A loop lysine, set directly after an aspartate so that opposite charges lay side by side, was the most distinctive residue of the site considered here. The target was a methionine–tRNA ligase from the Patescibacteria group, or possibly one domain of it, and the binder was a 123-residue nanobody.

Target sequence: MEYITFEEFKKMDIRVGTICEVEAVPDTDKLLRCQIDFGEIDENGEKKLRQIISGIKETYPDPSVLINKQVLYIVNLEPRKIKGYDSNGMLMAVDGVDGKPVFLVPENPVSSGVRIH

Starting nanobody: QLQLVETGGGLVKPGGSLRLSCVVSGFPVRFHAMAWVRQAPGKELEWVSTIDSFYEEIYYEDSVRGRFTISTDNAKNTLYLQMSSLKPEDTAVYYCARANPYSPKNIGLFDPWGQGTQVTVSS

Structure prediction before any mutation:
């Protein structure tokens, strides 16, 4: 087992995001395009959502069940384009006993954008 | 323990076809980027192809595009490389590896690796 320092741990910016919008990515089997609230505000004082692409459609054939769900995201990975869409973070999950992803979630509702410590 | 095992190499005449297989243990290929890398005799490692099954992205090195097809079978946790229209310059040891999805062509970031399978294209 290789240890990390506390300073290395603090470099990961992992926050609770609230799923606000979700739709299938055209011509893909697995991809959902999600708009996630991390409590961010744009320069005009309006709510700012982050677009994050996730390969979870097979687990959620009706993705509307994801609306308002709070999930953990790492938000400081390098930005990436996936199928032409910007993706600015990554949903955190573990493998379930059936091999399907199981999301990491706060035990109780919290403010969007709270950071793990 | 993570393990990647390549099979399917062999001797084939120019213009022929082979299918390479890479059986993966220790992680599900459907959630990762997987790659084929080759090394011709006396040459450096050369990236061949990467498939990211999670994000549905596929990349090919220019000289194999249109001749090679990378794919996975998630039920068998297996990566494939279907090679067609083989040329003598395709002669190499072929390795499978888990790729980095943010740098899918950068072999220096691939981990773990298989042991390799020999492909020889000769008259």
């Amino acid at each position: 087992m290789e240890y990390i320092t506390f300073e290395e741990f603090k470099k990961m910016d992992i926050r609770v995001g609230t799923i606000c919008e979700v739709e299938a990515v055209p011509d893909t089997d697995k991809l959902l395009r999600c708009q996630i609230d991390f409590g961010e505000i744009d320069e005009n004082g309006e709510k700012k959502l982050r677009q994050i692409i996730s390969g979870i459609k097979e687990t959620y054939p009706d993705p509307s069940v994801l609306i308002n769900k709070q999930v953990l995201y790492i938000v400081n990975l390098e930005p990436r384009k996936i199928k032409g869409y910007d993706s600015n973070g990554m949903l955190m999950a573990v493998d379930g006993v059936d091999g399907k992803p199981v999301f990491l979630v706060p035990e109780n509702p919290v403010s969007s954008g709270v950071r793990i410590h | 323990q993570l393990q990647l095992v390549e099979t399917g190499g062999g001797l084939v005449k120019p213009g022929g076809s082979l299918r390479l297989s890479c059986v993966v243990s220790g992680f599900p290929v459907r959630f990762h980027a997987m790659a084929w890398v080759r090394q011709a005799p006396g040459k450096e490692l050369e990236w061949v192809s990467t498939i990211d099954s999670f994000y549905e992205e596929i990349y090919y090195e220019d000289s194999v595009r249109g001749r090679f097809t990378i794919s996975t079978d998630n039920a068998k946790n297996t990566l494939y490389l279907q090679m067609s229209s083989l040329k003598p310059e395709d002669t190499a040891v072929y390795y499978c590896a888990r790729a980095n999805p943010y740098s899918p062509k950068n072999i220096g970031l691939f981990d773990p690796w298989g042991q390799g399978t020999q492909v020889t294209v000769s008259s």

Every structure and effect described came from computational prediction, not measurement. Residues were numbered sequentially along each chain, without antibody conventions. Each mutant was built from and compared with the working design, the best so far. The starting nanobody could not be placed reliably on the target, so its contacts were unknown.

## Mutant 1: E57G

E57G removed an acidic side chain from the binder's CDR2. The prediction indicated a worse binder. Glycine may have loosened the loop, but no dependable pose supported that inference.

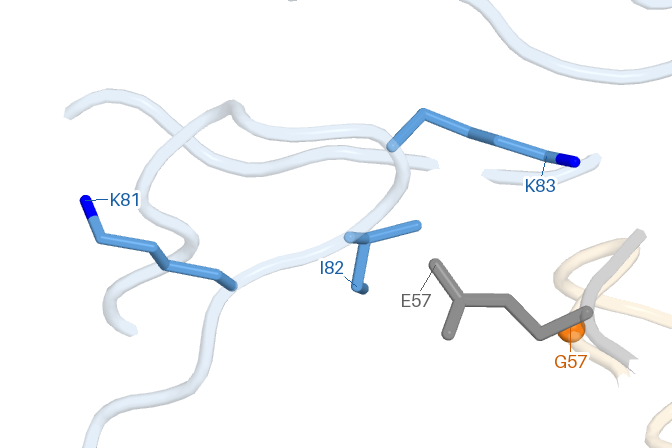
E57G with target Lys81, Ile82 and Lys83, showing the old side chain in gray, the new in orange and target residues in blue. Each close-up shows one of several predicted models, with close polar atoms joined by dashes; the discussion ignores those that don't recur across predictions.

## Mutant 2: Y102D

Y102D exchanged an aromatic ring in CDR3 for a short carboxylate. The modelled interface was worse than that of the working design. Lost packing surface was a possible cause, although the placement remained uncertain.

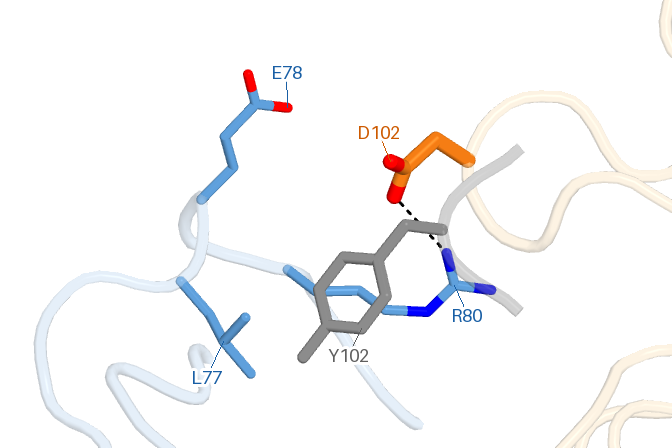
Y102D with target Leu77, Glu78 and Arg80.

## Mutant 3: R30H

R30H replaced a CDR1 arginine with the smaller, mostly uncharged histidine. Predicted binding held steady, still without a reliable pose, and arginine was retained.

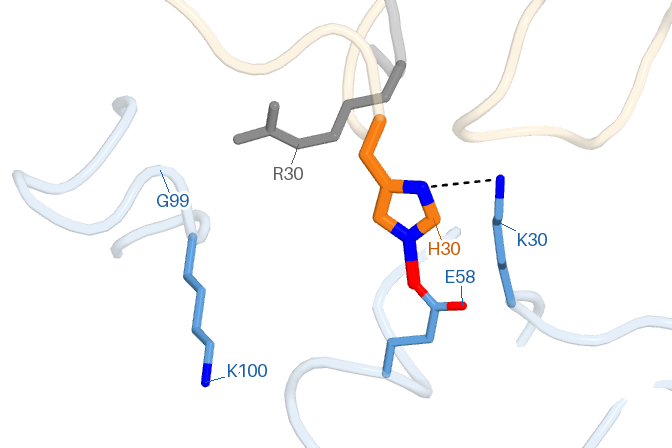
R30H with target Lys30, Glu58, Gly99 and Lys100.

## Mutant 4: Y55H/Y102R

Y55H/Y102R put more polar residues in place of tyrosines in CDR2 and CDR3. The computed effect on binding was detrimental. The contacts were unresolved, and neither change could be blamed alone.

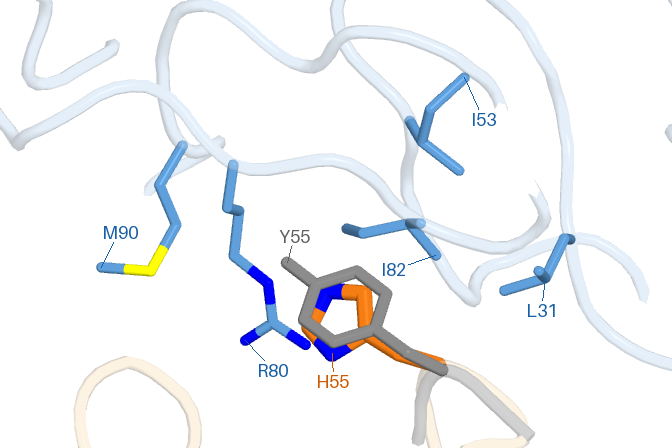
Y55H with target Leu31, Ile53, Arg80, Ile82 and Met90.

## Mutant 5: E57S

E57S substituted a small hydroxyl side chain for the CDR2 glutamate. It was predicted to destabilize binding. Loss of charge or reach may have mattered, but the complex was too uncertain to tell.

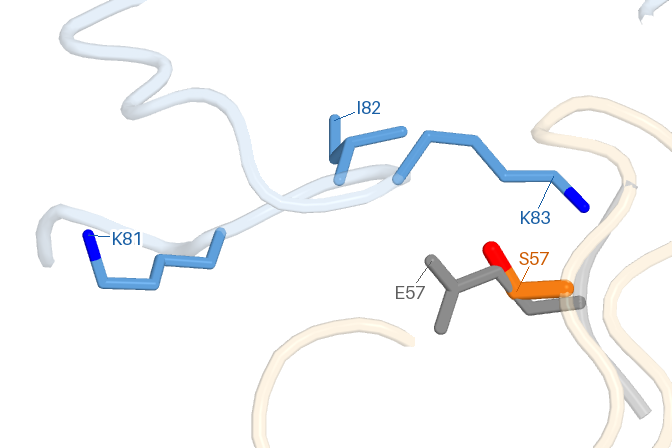
E57S with target Lys81, Ile82 and Lys83.

## Mutant 6: E56K

E56K reversed the charge at the neighbouring CDR2 position. Modelled recognition of the target was poorer, with no trustworthy contacts to explain it.

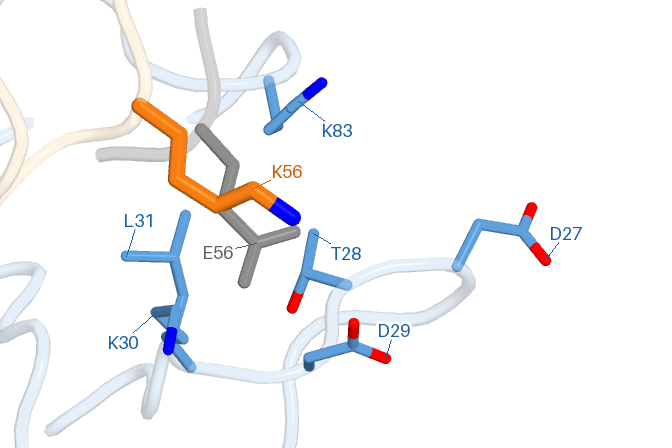
E56K with target Asp27 to Leu31 and Lys83.

## Mutant 7: D52Y/P101W

D52Y/P101W installed bulky aromatics in place of a CDR2 aspartate and a CDR3 proline. The result was expected to be a worse binder. Its position was unsettled, and the effects of added bulk, lost charge and lost rigidity could not be separated.

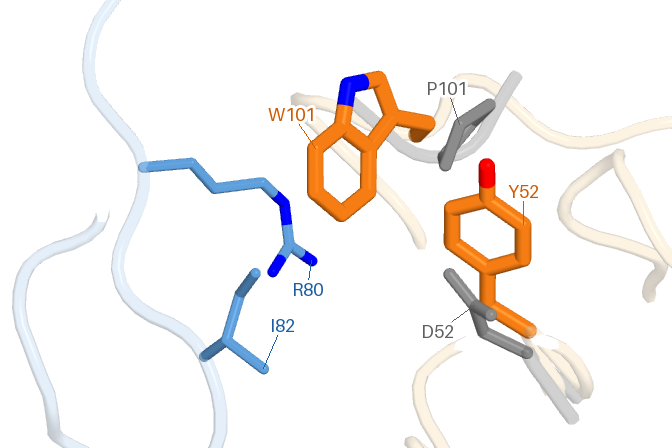
D52Y/P101W with target Arg80 and Ile82.

## Mutant 8: Y55N

Y55N traded the CDR2 tyrosine for a small amide. The predicted interface fell below that of the working design. The position perhaps needed nonpolar surface, though the pose was again unreliable.

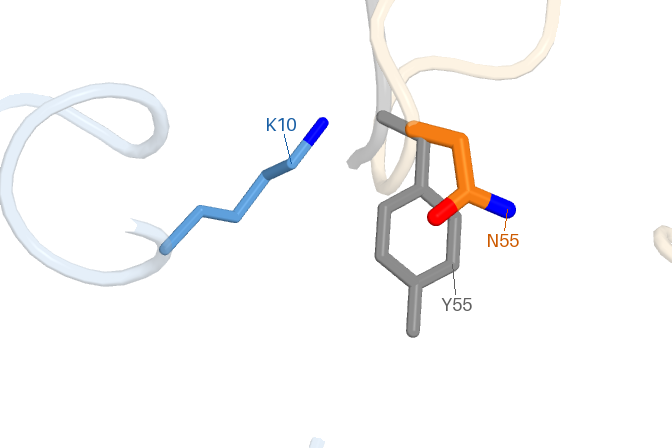
Y55N with target Lys10, the previous binder overlaid on the new pose.

## Mutant 9: E57W

E57W gave CDR2 a large indole in place of glutamate. Computed binding weakened, and no credible placement emerged. Since glycine and serine had also fared worse, size alone seemed an unlikely explanation.

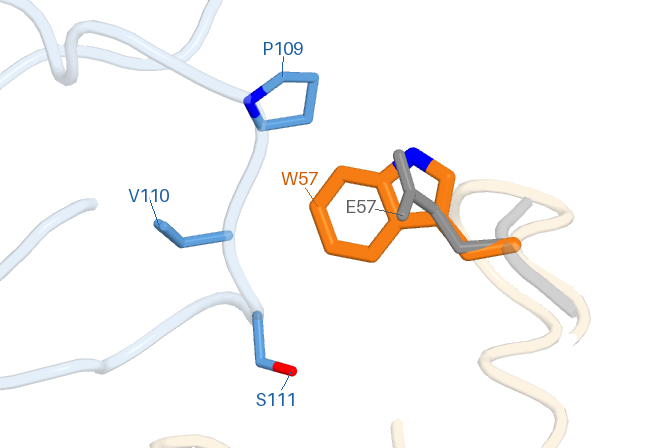
E57W with target Pro109, Val110 and Ser111, the previous binder overlaid on the new pose.

## Mutant 10: S53D/S103K

S53D/S103K replaced two serines of the starting nanobody with an acid in CDR2 and a base in CDR3. The predicted effect on binding was favorable, and this mutant became the working design. The binder could now be placed: its Asp53 formed a salt bridge with target Lys30, the loop lysine, while its Lys103 made no consistent contact. The bridge was the likelier cause, but neither change was tested alone.

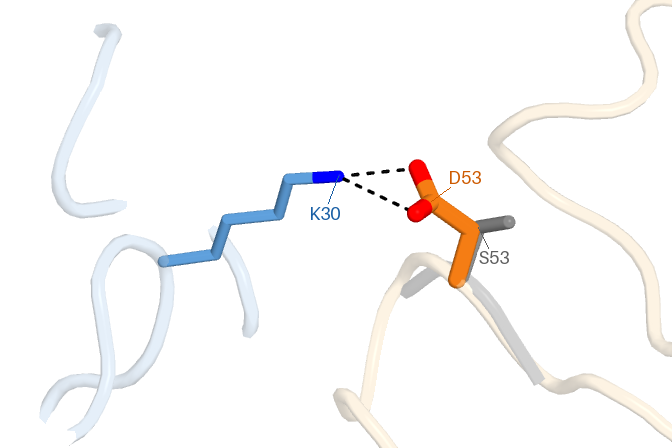
S53D with target Lys30.

## Mutant 11: Y55V

Y55V shortened a side chain that had rested against target Arg80 and Ile82. It was computed to be neutral for binding and was not kept. Valine touched target Leu31 and Ile82, and binder Glu57 gained packing against target Lys83. Together with the asparagine result on the earlier background, this suggested that nonpolar contact mattered more than the ring itself.

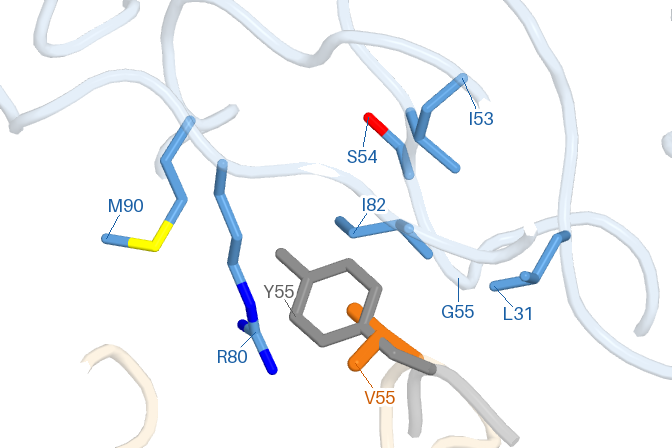
Y55V with target Leu31, Arg80, Ile82 and their neighbours.

## Mutant 12: E57T

E57T removed a carboxylate that had hydrogen-bonded to the backbone of target Lys83. Predicted recognition was intact, and the working design stayed unchanged. Threonine only grazed target Arg80, and binder Arg30 lost contact with target Gly99. The hydrogen bond thus appeared dispensable here. The earlier losses at this position could have reflected either the different substitutes or the different background.

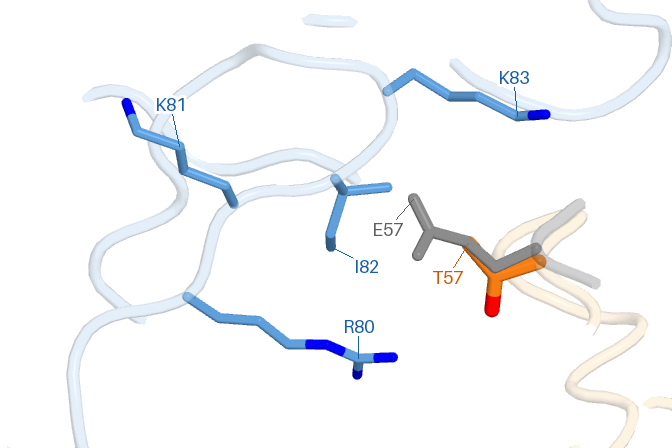
E57T with target Arg80 to Lys83.

## Mutant 13: F31R

F31R replaced a CDR1 phenylalanine that had lain against target Asp95. The mutant was predicted to be a better binder and became the working design. Arginine formed a salt bridge with Asp95 and a hydrogen bond to the backbone of target Gly99, while binder Glu56 lost its packing against target Asp29. A cationic hydrogen-bond donor probably suited this acidic spot better than a nonpolar ring.

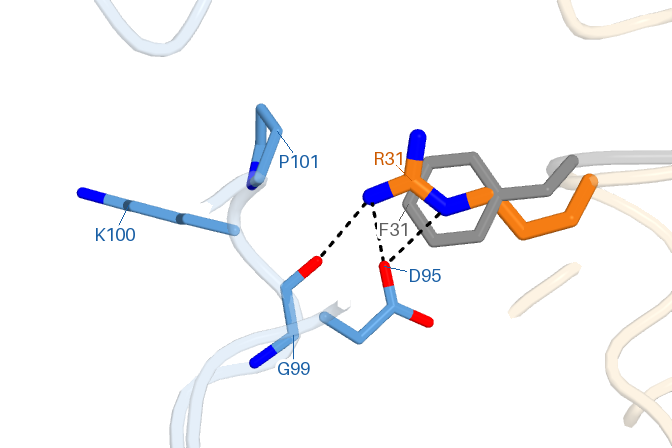
F31R with target Asp95, Gly99, Lys100 and Pro101.

## Mutant 14: E56R

E56R reversed the charge of a CDR2 glutamate that had packed against target Thr28 and Lys30 and hydrogen-bonded to the backbone of Asp29 and Lys30. It had also sat near the like charge of Asp29, with its own backbone bonded to target Lys83.

The modelled interface was far worse than that of the working design, and the binder could no longer be placed reliably. Although Asp29 might have seemed to invite a positive partner, arginine could not replace a carboxylate as an acceptor for backbone amides. That explanation was plausible for E56K as well.

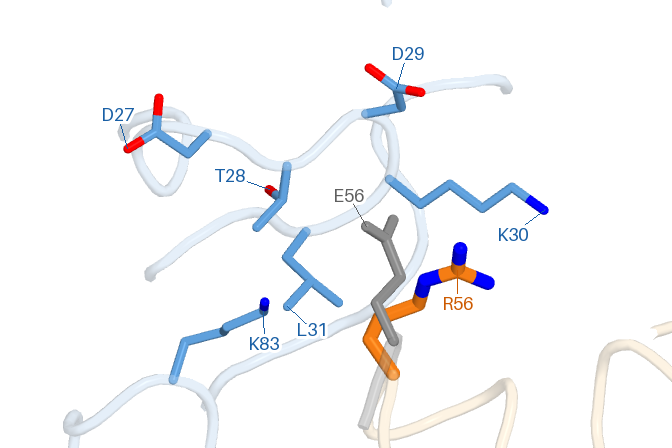
E56R with target Asp27 to Leu31 and Lys83.

## Mutant 15: F54E

F54E placed an acid where a CDR2 phenylalanine had leaned on target Gly55. Predicted binding improved greatly, and the change was carried forward. The glutamate only brushed target Lys30, Leu31 and Gly55, while binder Tyr55 exchanged packing against target Arg80 for Leu31. These contacts did not account for so large a gain. Attraction to Lys30, or better seating of the loop without the ring, may have contributed.

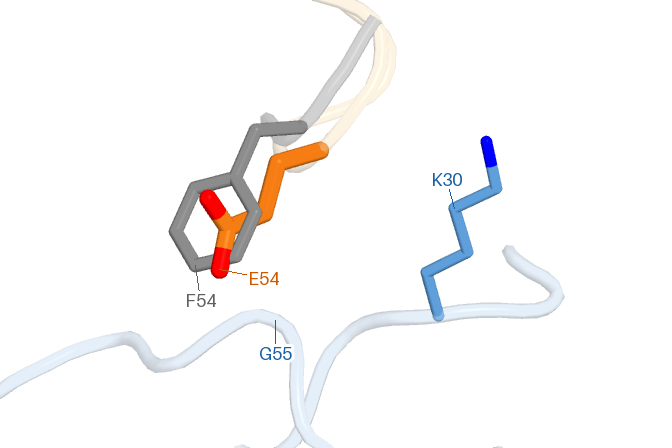
F54E with target Lys30 and Gly55.

## Mutant 16: P28S/E56G

P28S/E56G altered a CDR1 proline in faint contact with target Asp95 and removed the side chain that had engaged target Thr28 to Lys30. The computed effect on binding was strongly detrimental, and neither change was kept.

Serine preserved the faint contact, but glycine retained only the backbone bond to target Lys83. Hydrogen bonds from binder Glu57 to target Lys83 and from binder Pro101 to target Arg80 disappeared, although binder Arg31 gained packing against the target's own Pro101. Loss of the glutamate was the likelier cause, consistent with E56K and E56R, but a role for P28S was not excluded.

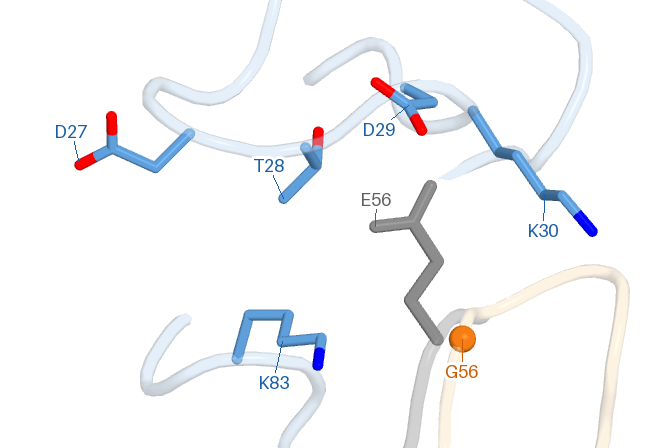
E56G with target Asp27 to Lys30 and Lys83.

## The final design and the target's preferences

The best design carried F31R/S53D/F54E/S103K. It was predicted to bind far better than the starting nanobody, and its interface was modelled with moderate confidence.

Final sequence: QLQLVETGGGLVKPGGSLRLSCVVSGFPVRRHAMAWVRQAPGKELEWVSTIDDEYEEIYYEDSVRGRFTISTDNAKNTLYLQMSSLKPEDTAVYYCARANPYKPKNIGLFDPWGQGTQVTVSS

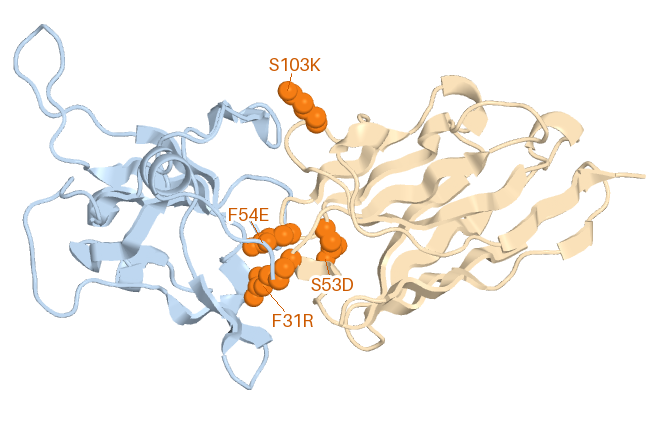
The final complex, with the target in pale blue, the binder in pale orange and side chains that differed from the start as orange spheres.

The predictions favored an acidic CDR2 facing the target's basic residues, with binder Asp52 bridging to Arg80 and binder Asp53 to Lys30. They also favored glutamate at binder position 56, to engage the backbone of the lysine's loop, and glutamate over phenylalanine at position 54. In CDR1 the preferred charge was the opposite, with Arg31 meeting target Asp95.

Nonpolar packing came from binder Tyr55, against target Leu31, Ser54 and Ile82, and from binder Tyr102, against target Leu77, Glu78 and Arg80. The backbone of binder Pro101 also bonded to that arginine. Valine at binder position 55, threonine at 57 and histidine at 30 were tolerated where tested.

The predictions argued most strongly against a positive charge at binder position 56, despite the nearby target aspartate. With less structural support, they also disfavored asparagine at 55, aspartate at 102, and glycine, serine or tryptophan at 57.